# Trying side-chain swaps in a minibinder against a DUF1508 protein

The target is a DUF1508 domain-containing protein from Mycobacteriaceae.

Target sequence: MRRPGLYVRQSENGDGEFWYVIKSPNGHILATSEMFPSRSNAKRAARAFIRLVAPVTVEFSYWAGPVPPLRAKGYRLVTERIR

Starting binder: SRDMELAFLVAEAQAAMIKDKKGRKQVENMIKFLKENPNDYDKMLKALSDAMKVNMAEVKRLEKEGKDKKALKLHKLMFSIASNLYKVVDSDKH

The predicted pose of the binder on its target:
């Protein structure tokens, strides 16, 4: 599978706020979204935003699992192709 | 560079979502200026730094006044767009 042109990272905080960050292949942050009330809302918004970007391949990822201090057991990056 | 091309495409998409006509035009004009000066990194960085300064000044003024949440959100977004572009252009220069 070819490397995507953009990487969308879905993030969350402990206050029930969710957002996405769009990154370049070299890891630069190209855009940070507003806050959303759920991962589902943030993912839907990211898909809508990506439709505005000229056709490049995109990988969507988010950290999933129990809420640990940082990258504890069972907390891992989940990825999927969304375009 | 690939990162800079992608940064322009993302910034254009961000601009397209701005409902405020003046704000949208300012972001579109900034991106156009960068595209018109390829490989002149110092010129691009100066323009982006100036945009960051102007928009941060507006953010600080609007926060002090506390009245216009839509304008505050707009100028925070415009600052963010310029700041993200600055980092990509600066990285490409080196």
């Amino acid at each position: 599978m070819r490397r995507p042109g953009l990487y969308v990272r879905q993030s969350e905080n402990g206050d029930g706020e969710f957002w996405y960050v769009i990154k370049s292949p070299n890891g630069h942050i190209l855009a940070t979204s507003e806050m959303f009330p759920s991962r589902s809302n943030a993912k839907r918004a990211a898909r809508a935003f990506i439709r505005l970007v000229a056709p490049v391949t995109v990988e969507f990822s988010y950290w999933a699992g129990p809420v640990p201090p940082l990258r504890a057991k069972g907390y891992r990056l989940v990825t999927e192709r969304i375009r | 560079s690939r990162d800079m091309e992608l940064a322009f495409l993302v910034a254009e998409a961000q601009a397209a979502m701005i409902k405020d006509k003046k704000g949208r035009k300012q972001v579109e004009n900034m991106i156009k200026f960068l595209k018109e000066n390829p490989n002149d990194y110092d010129k691009m960085l100066k323009a982006l730094s100036d945009a960051m300064k102007v928009n941060m000044a507006e953010v600080k003024r609007l926060e002090k006044e506390g009245k216009d949440k839509k304008a505050l959100k707009l100028h925070k977004l415009m600052f963010s767009i310029a700041s993200n572009l600055y980092k990509v252009v600066d990285s490409d220069k080196h």

Every structure and outcome here comes from computer prediction, with nothing measured in an assay.

1. Rank the R2L, V10R, V88A variant against the incumbent, our best design so far: which is predicted to bind more strongly? Result: The incumbent, by a wide margin. The variant has no reliable modelled pose. In the starting binder, Arg2 grazes the target's Gly5, Val88 rests on its His28, and Val10 sits among its Leu6, Leu30 and Phe49. Forcing a long, charged arginine into that greasy patch is the likeliest problem, though the swaps are not tested separately.

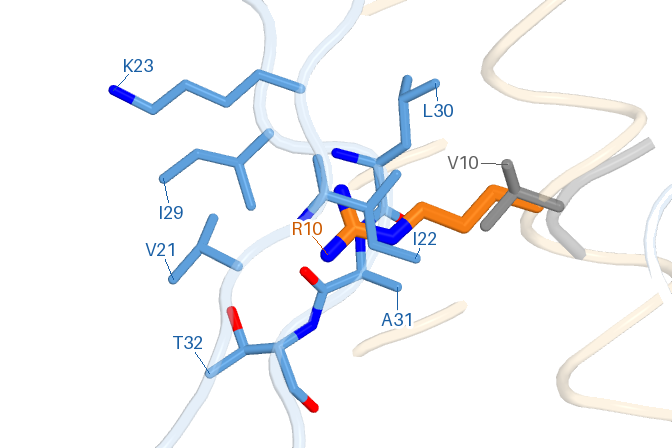
V10R laid onto the earlier design's pose near target Ile22, Leu30 and Ala31, with the old side chain gray, the new one orange and target residues blue. The close-ups each come from a single predicted structure, whose polar contacts are dashed; the description keeps to bonds found in a majority of the models.

2. If you tried R2K and M78Q, what would you expect for binding? Result: A predicted improvement, and the variant becomes the incumbent. Lys2 gives up arginine's faint touch on the target's Gly5, and neither methionine nor glutamine at binder position 78 holds a steady contact. Elsewhere, binder Leu9 picks up target Val53 while some other packing is lost. The contacts do not explain the gain.

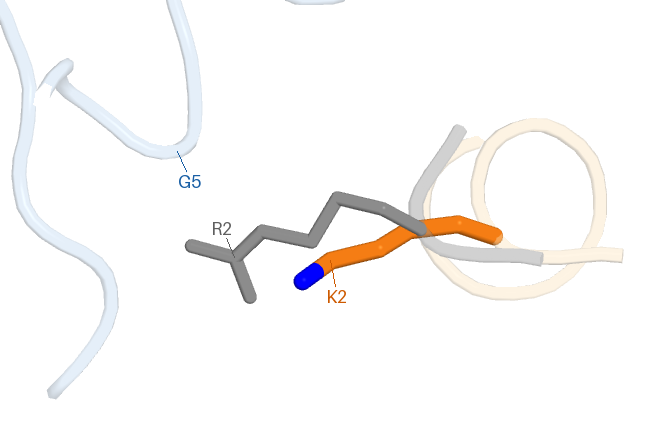
R2K beside the target's Gly5.

3. True or false: the M30F, K43A, S80Q variant is predicted to bind less tightly than the incumbent. Result: False; it is modelled as tighter, and all three swaps carry forward. Binder positions 30 and 43 have no steady target contact before or after. On the binder's fourth helix, Ser80 only brushes target Thr32, whereas the longer Gln80 packs against it and hydrogen-bonds to its backbone. That extra reach may help, but the credit belongs to the set.

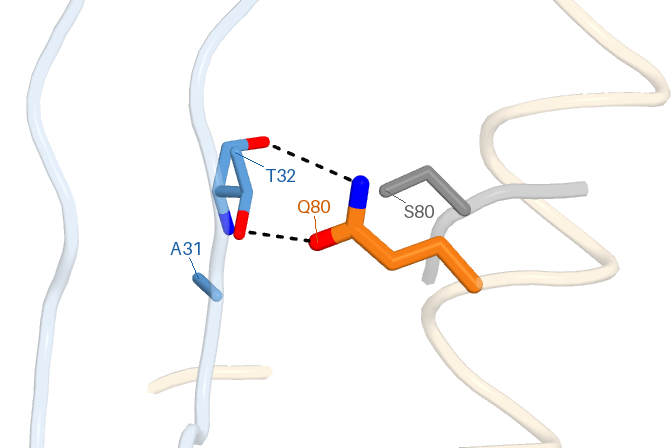
S80Q with the target's Ala31 and Thr32.

4. Which should bind more strongly, the incumbent or a variant with L9R, A16K and K53S? Result: The incumbent is predicted to be far stronger. On the binder's first helix, Leu9 packs against target Val53; Arg9 instead lies against Ala54 and hydrogen-bonds to the backbone of Pro55. Binder Lys16 newly reaches target Leu52, and position 53 of the binder stays out of contact. Added contacts need not be better ones: these put positive charges beside nonpolar side chains, which may be the cost.

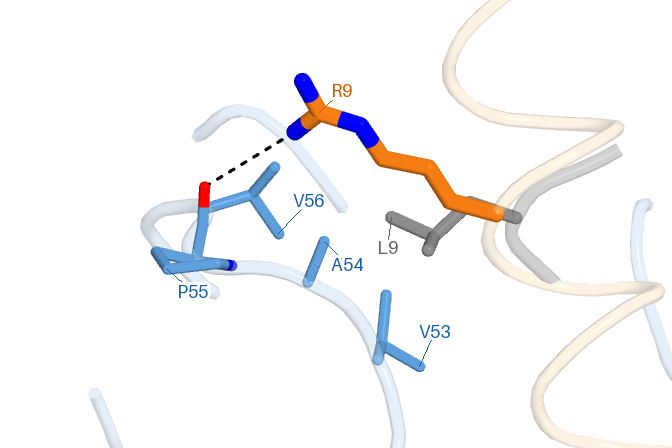
L9R alongside target Val53, Ala54, Pro55 and Val56.

5. What would you anticipate from L6I, V10A and N84F? Result: A steep predicted decline, with no dependable pose. The incumbent's Leu6 packs against target Gly5, Leu6, Pro25 and Val56, its Val10 covers the hydrophobic patch, and its Asn84 hydrogen-bonds to the backbone of target Leu30. The swaps reshape the first side chain, shrink the second and remove the polar group of the third. Any of these could be responsible.

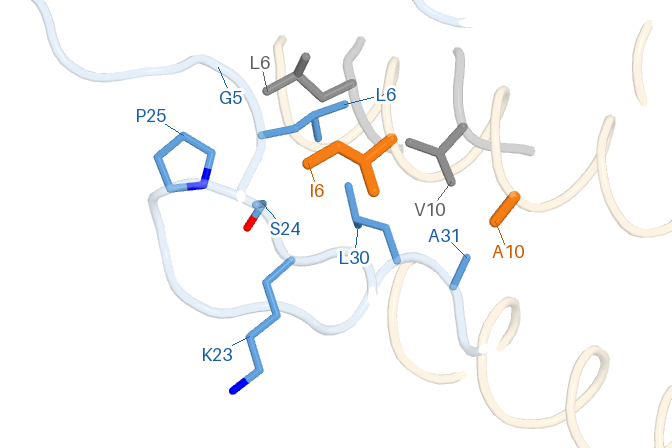
L6I and V10A laid onto the earlier design's pose, near target Gly5, Leu6, Pro25 and Leu30.

6. True or false: L6I with V10T weakens predicted binding. Result: True, and by a lot. Binder Ile6 keeps the target's Leu6 and Val56 but loses Gly5 and Pro25. Binder Thr10 still meets target Leu30 and Phe49, trading Leu6 for Ile22, and binder Leu9 slips off Val53. Isoleucine branches closer to the backbone than leucine, and threonine puts a hydroxyl where valine has a methyl. The patch seems sensitive to shape, polarity or both.

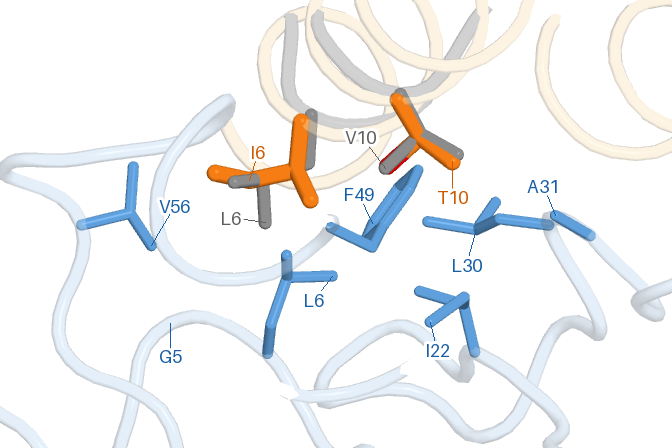
V10T and L6I among target Leu6, Ile22, Leu30, Phe49 and Val56.

7. Rank A43K, D50N and A51S together against the incumbent: which looks stronger? Result: The incumbent binds more strongly in the prediction. All three positions lie on the binder's third helix, and none steadily touches the target in either design. Packing shifts along the first helix, and binder Lys73 loses its salt bridge to target Glu34. Any effect is presumably indirect, and the contacts cannot assign it to one swap.

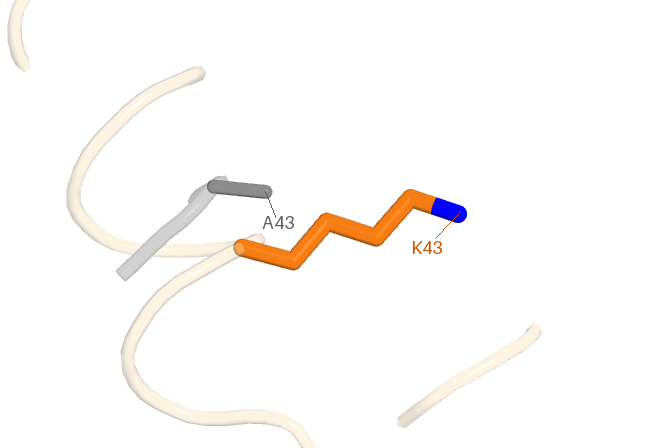
A43K, with no target residue near enough to be drawn.

8. If you made Q14H, D50H and K53S, how would binding respond? Result: It is predicted to improve, giving a new incumbent. Binder Gln14 packs on target Ala31, while His14 hydrogen-bonds to Tyr20 and packs on Phe49. A ring with polar nitrogens plausibly suits these aromatic neighbors. Binder positions 50 and 53 remain out of contact. The first helix also resettles: its Leu6 gains target Ser24 and Leu30 but leaves Pro25, its Val10 gains Ile22, and its Asp3 leaves Asn26. His14 is the natural candidate for the gain, though it does not arrive alone.

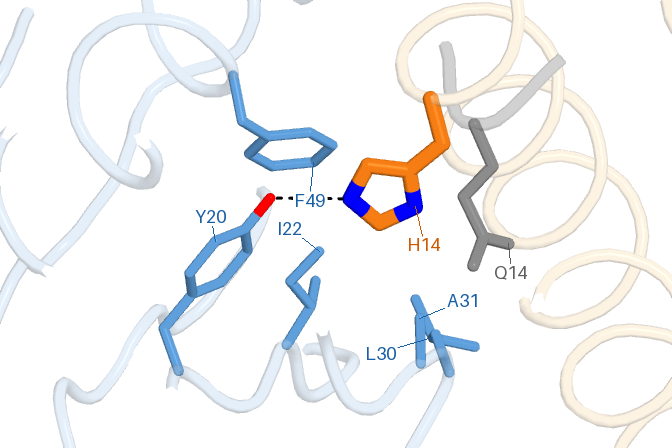
Q14H with target Tyr20, Ala31 and Phe49.

9. True or false: a variant with A7F and K73L is expected to bind less tightly than the incumbent. Result: True, much less tightly. Binder Ala7 just grazes target Leu30, and Phe7 packs against it. However, binder Leu6 loses that same residue, and Asn84 shifts its backbone hydrogen bond from target Thr32 to Leu30. Leu73, like the lysine it replaces, hardly reaches target Glu34. The bulky ring may be crowding its neighbors out of place.

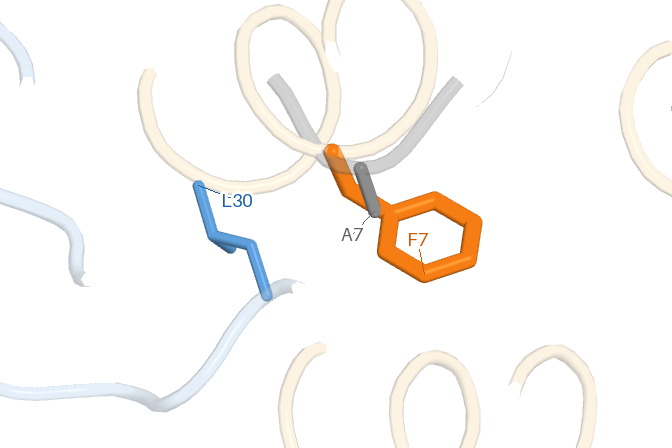
A7F next to the target's Leu30.

10. Between the incumbent and the H14Q, F33L, H50D variant, which should hold the target more firmly? Result: The prediction favors the incumbent. Back as glutamine, binder position 14 loses the hydrogen bond to target Tyr20 and the packing on Phe49, and only skims Ala31 and Thr32. Binder positions 33 and 50 make no steady contact either way. This fits a useful role for His14, although position 50 reverts along with it.

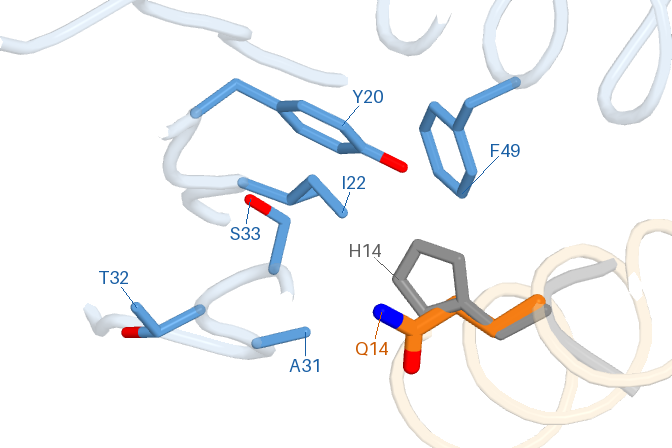
H14Q near target Tyr20, Ala31, Thr32 and Phe49.

11. What would you expect from A16Q and K73G? Result: Essentially no predicted change, so the incumbent stays. Binder Gln16 packs on target Leu52 as Ala16 does, and Gly73 drops a marginal contact with target Glu34. Both positions appear forgiving. Since Lys73 seems dispensable here, A7F becomes the stronger suspect in variant 9.

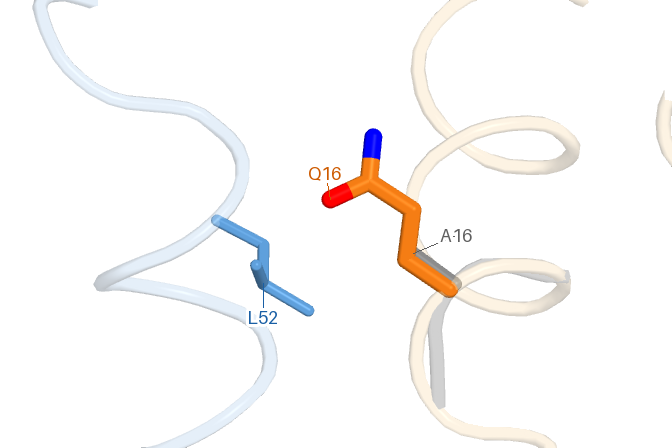
A16Q against the target's Leu52.

12. True or false: D3Q with N84L loosens the predicted grip on the target. Result: True, drastically, and no trustworthy pose emerges. The incumbent's Asp3 hydrogen-bonds to the target's loop residues Ser24 and His28. Its Asn84 packs on target Ala31 and hydrogen-bonds to the backbone of Thr32. Glutamine is longer than aspartate and uncharged, and leucine's side chain cannot hydrogen-bond at all. One or both of these polar anchors probably matters a great deal.

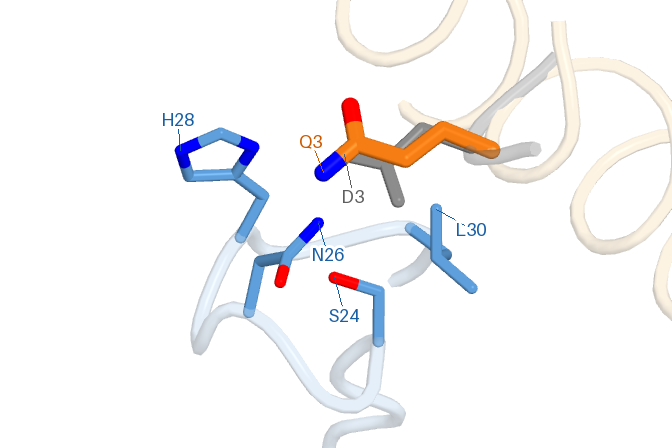
D3Q laid onto the earlier design's pose, near target Ser24, Asn26 and His28.

13. Rank the F8L, H14Q, Q80S variant against the incumbent: which comes out stronger? Result: The incumbent has the stronger predicted binding. Binder Gln14 packs on target Ala31 and Phe49 but lacks histidine's bond to Tyr20. Binder Ser80 loses the bond to the backbone of target Thr32, and position 8 has no steady contact before or after. Binder Leu6 also leaves target Ser24 and Leu30. Losing the Tyr20 bond again accompanies a decline, this time with His50 intact.

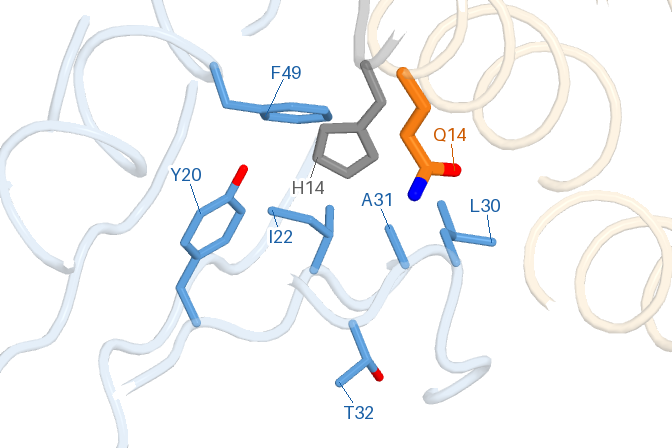
H14Q with target Tyr20, Ala31 and Phe49.

14. If you combined A13I, A16E and Q80S, what would you anticipate? Result: Predicted binding stays about level, and the incumbent is kept. Binder Ala13 packs on target Phe49, and the larger Ile13 extends to Leu52 and Val53. Meanwhile, binder Glu16 only grazes target Leu52, and Ser80 gives up the backbone bond to Thr32. Gains and losses may cancel, or each may be small. Either way, Gln80 is not essential in this combination.

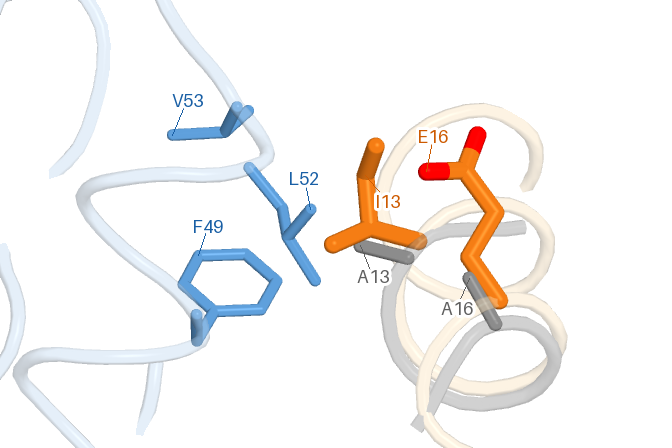
A13I and A16E facing target Phe49, Leu52 and Val53.

15. True or false: the A13G, L77V variant is predicted to bind less tightly than the incumbent. Result: False; the two are modelled as roughly equal, and the incumbent stays. Without a side chain, binder Gly13 makes only glancing contact with target Phe49, Leu52 and Val53. The shorter Val77 loses leucine's packing on target Glu34. Neither contact appears to carry much weight.

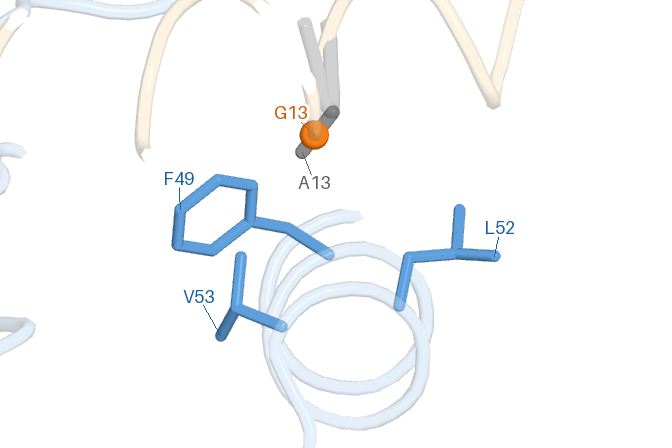
A13G opposite target Phe49, Leu52 and Val53.

16. Which should bind more strongly, the incumbent or a variant with L6A, A7Q and A13I? Result: The incumbent is far ahead in the prediction, and the variant finds no convincing pose. Alanine removes most of the binder Leu6 side chain that packs on target Leu6, Ser24 and Leu30. Gln7 adds polar bulk beside target Leu30. Ile13, facing target Phe49, is tolerated in variant 14, so suspicion falls on binder positions 6 and 7.

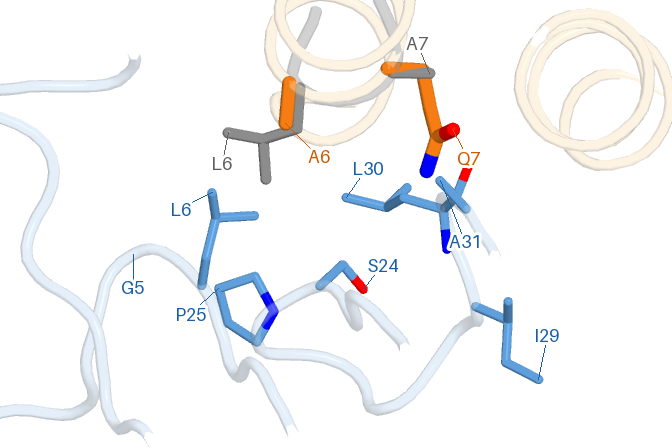
L6A and A7Q laid onto the earlier design's pose, near target Leu6, Ser24 and Leu30.

17. What outcome would you expect from L6F, A7L and A13I? Result: A large predicted decline, again without a reliable pose. Binder positions 6 and 7 stay hydrophobic, but both grow where the incumbent's Leu6 and Ala7 already meet target Leu30. With Ile13 tolerated elsewhere, crowding is a reasonable inference. A greasy side chain apparently also needs the proper size and shape here.

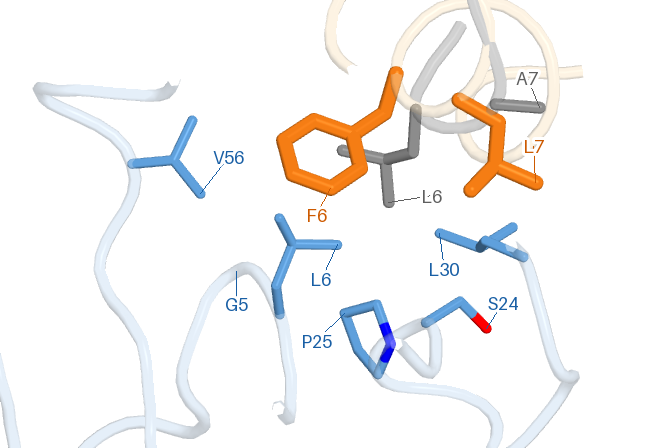
L6F and A7L laid onto the earlier design's pose, near target Leu6, Ser24, Leu30 and Val56.

The best design overall is variant 8, which carries R2K, Q14H, M30F, K43A, D50H, K53S, M78Q and S80Q. It has a confidently modelled interface and is predicted to bind far better than the starting design.

Final binder: SKDMELAFLVAEAHAAMIKDKKGRKQVENFIKFLKENPNDYDAMLKALSHAMSVNMAEVKRLEKEGKDKKALKLHKLQFQIASNLYKVVDSDKH

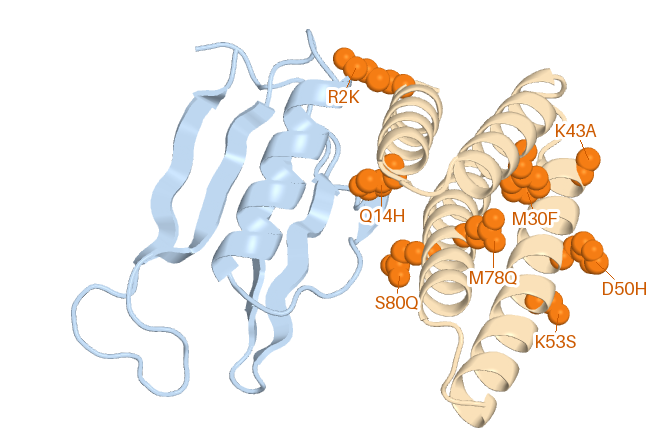
The whole final complex, with the target pale blue, the binder pale orange and the side chains that differ from the start as orange spheres.

So what does this target want? The predictions favor a closely fitted, nonpolar first helix laid over the target's Leu6, Ile22, Leu30 and Phe49. That means leucine at binder position 6, valine at 10 and a small alanine at 7, with Leu9 and Met17 covering the target helix that holds Phe49, Leu52 and Val53. Every variant that alters position 6, 7, 9 or 10 fares far worse, although each carries more than one swap. Met17 is never varied.

Around that core, the predictions favor well-placed hydrogen bonds: binder Asp3 to target Ser24 and His28, His14 to Tyr20, and Asn84 to the backbone of Thr32. Binder Gln80 bonds to that backbone too but seems more replaceable, and binder positions 13, 16, 73 and 77 show some latitude.

They disfavor arginine at binder positions 9 and 10, a smaller or more polar residue at 10, a reshaped side chain at 6, bulk at 7, and a hydrophobic replacement for Asn84. Swaps away from the interface can also move the prediction in either direction, so contacts alone are an incomplete guide.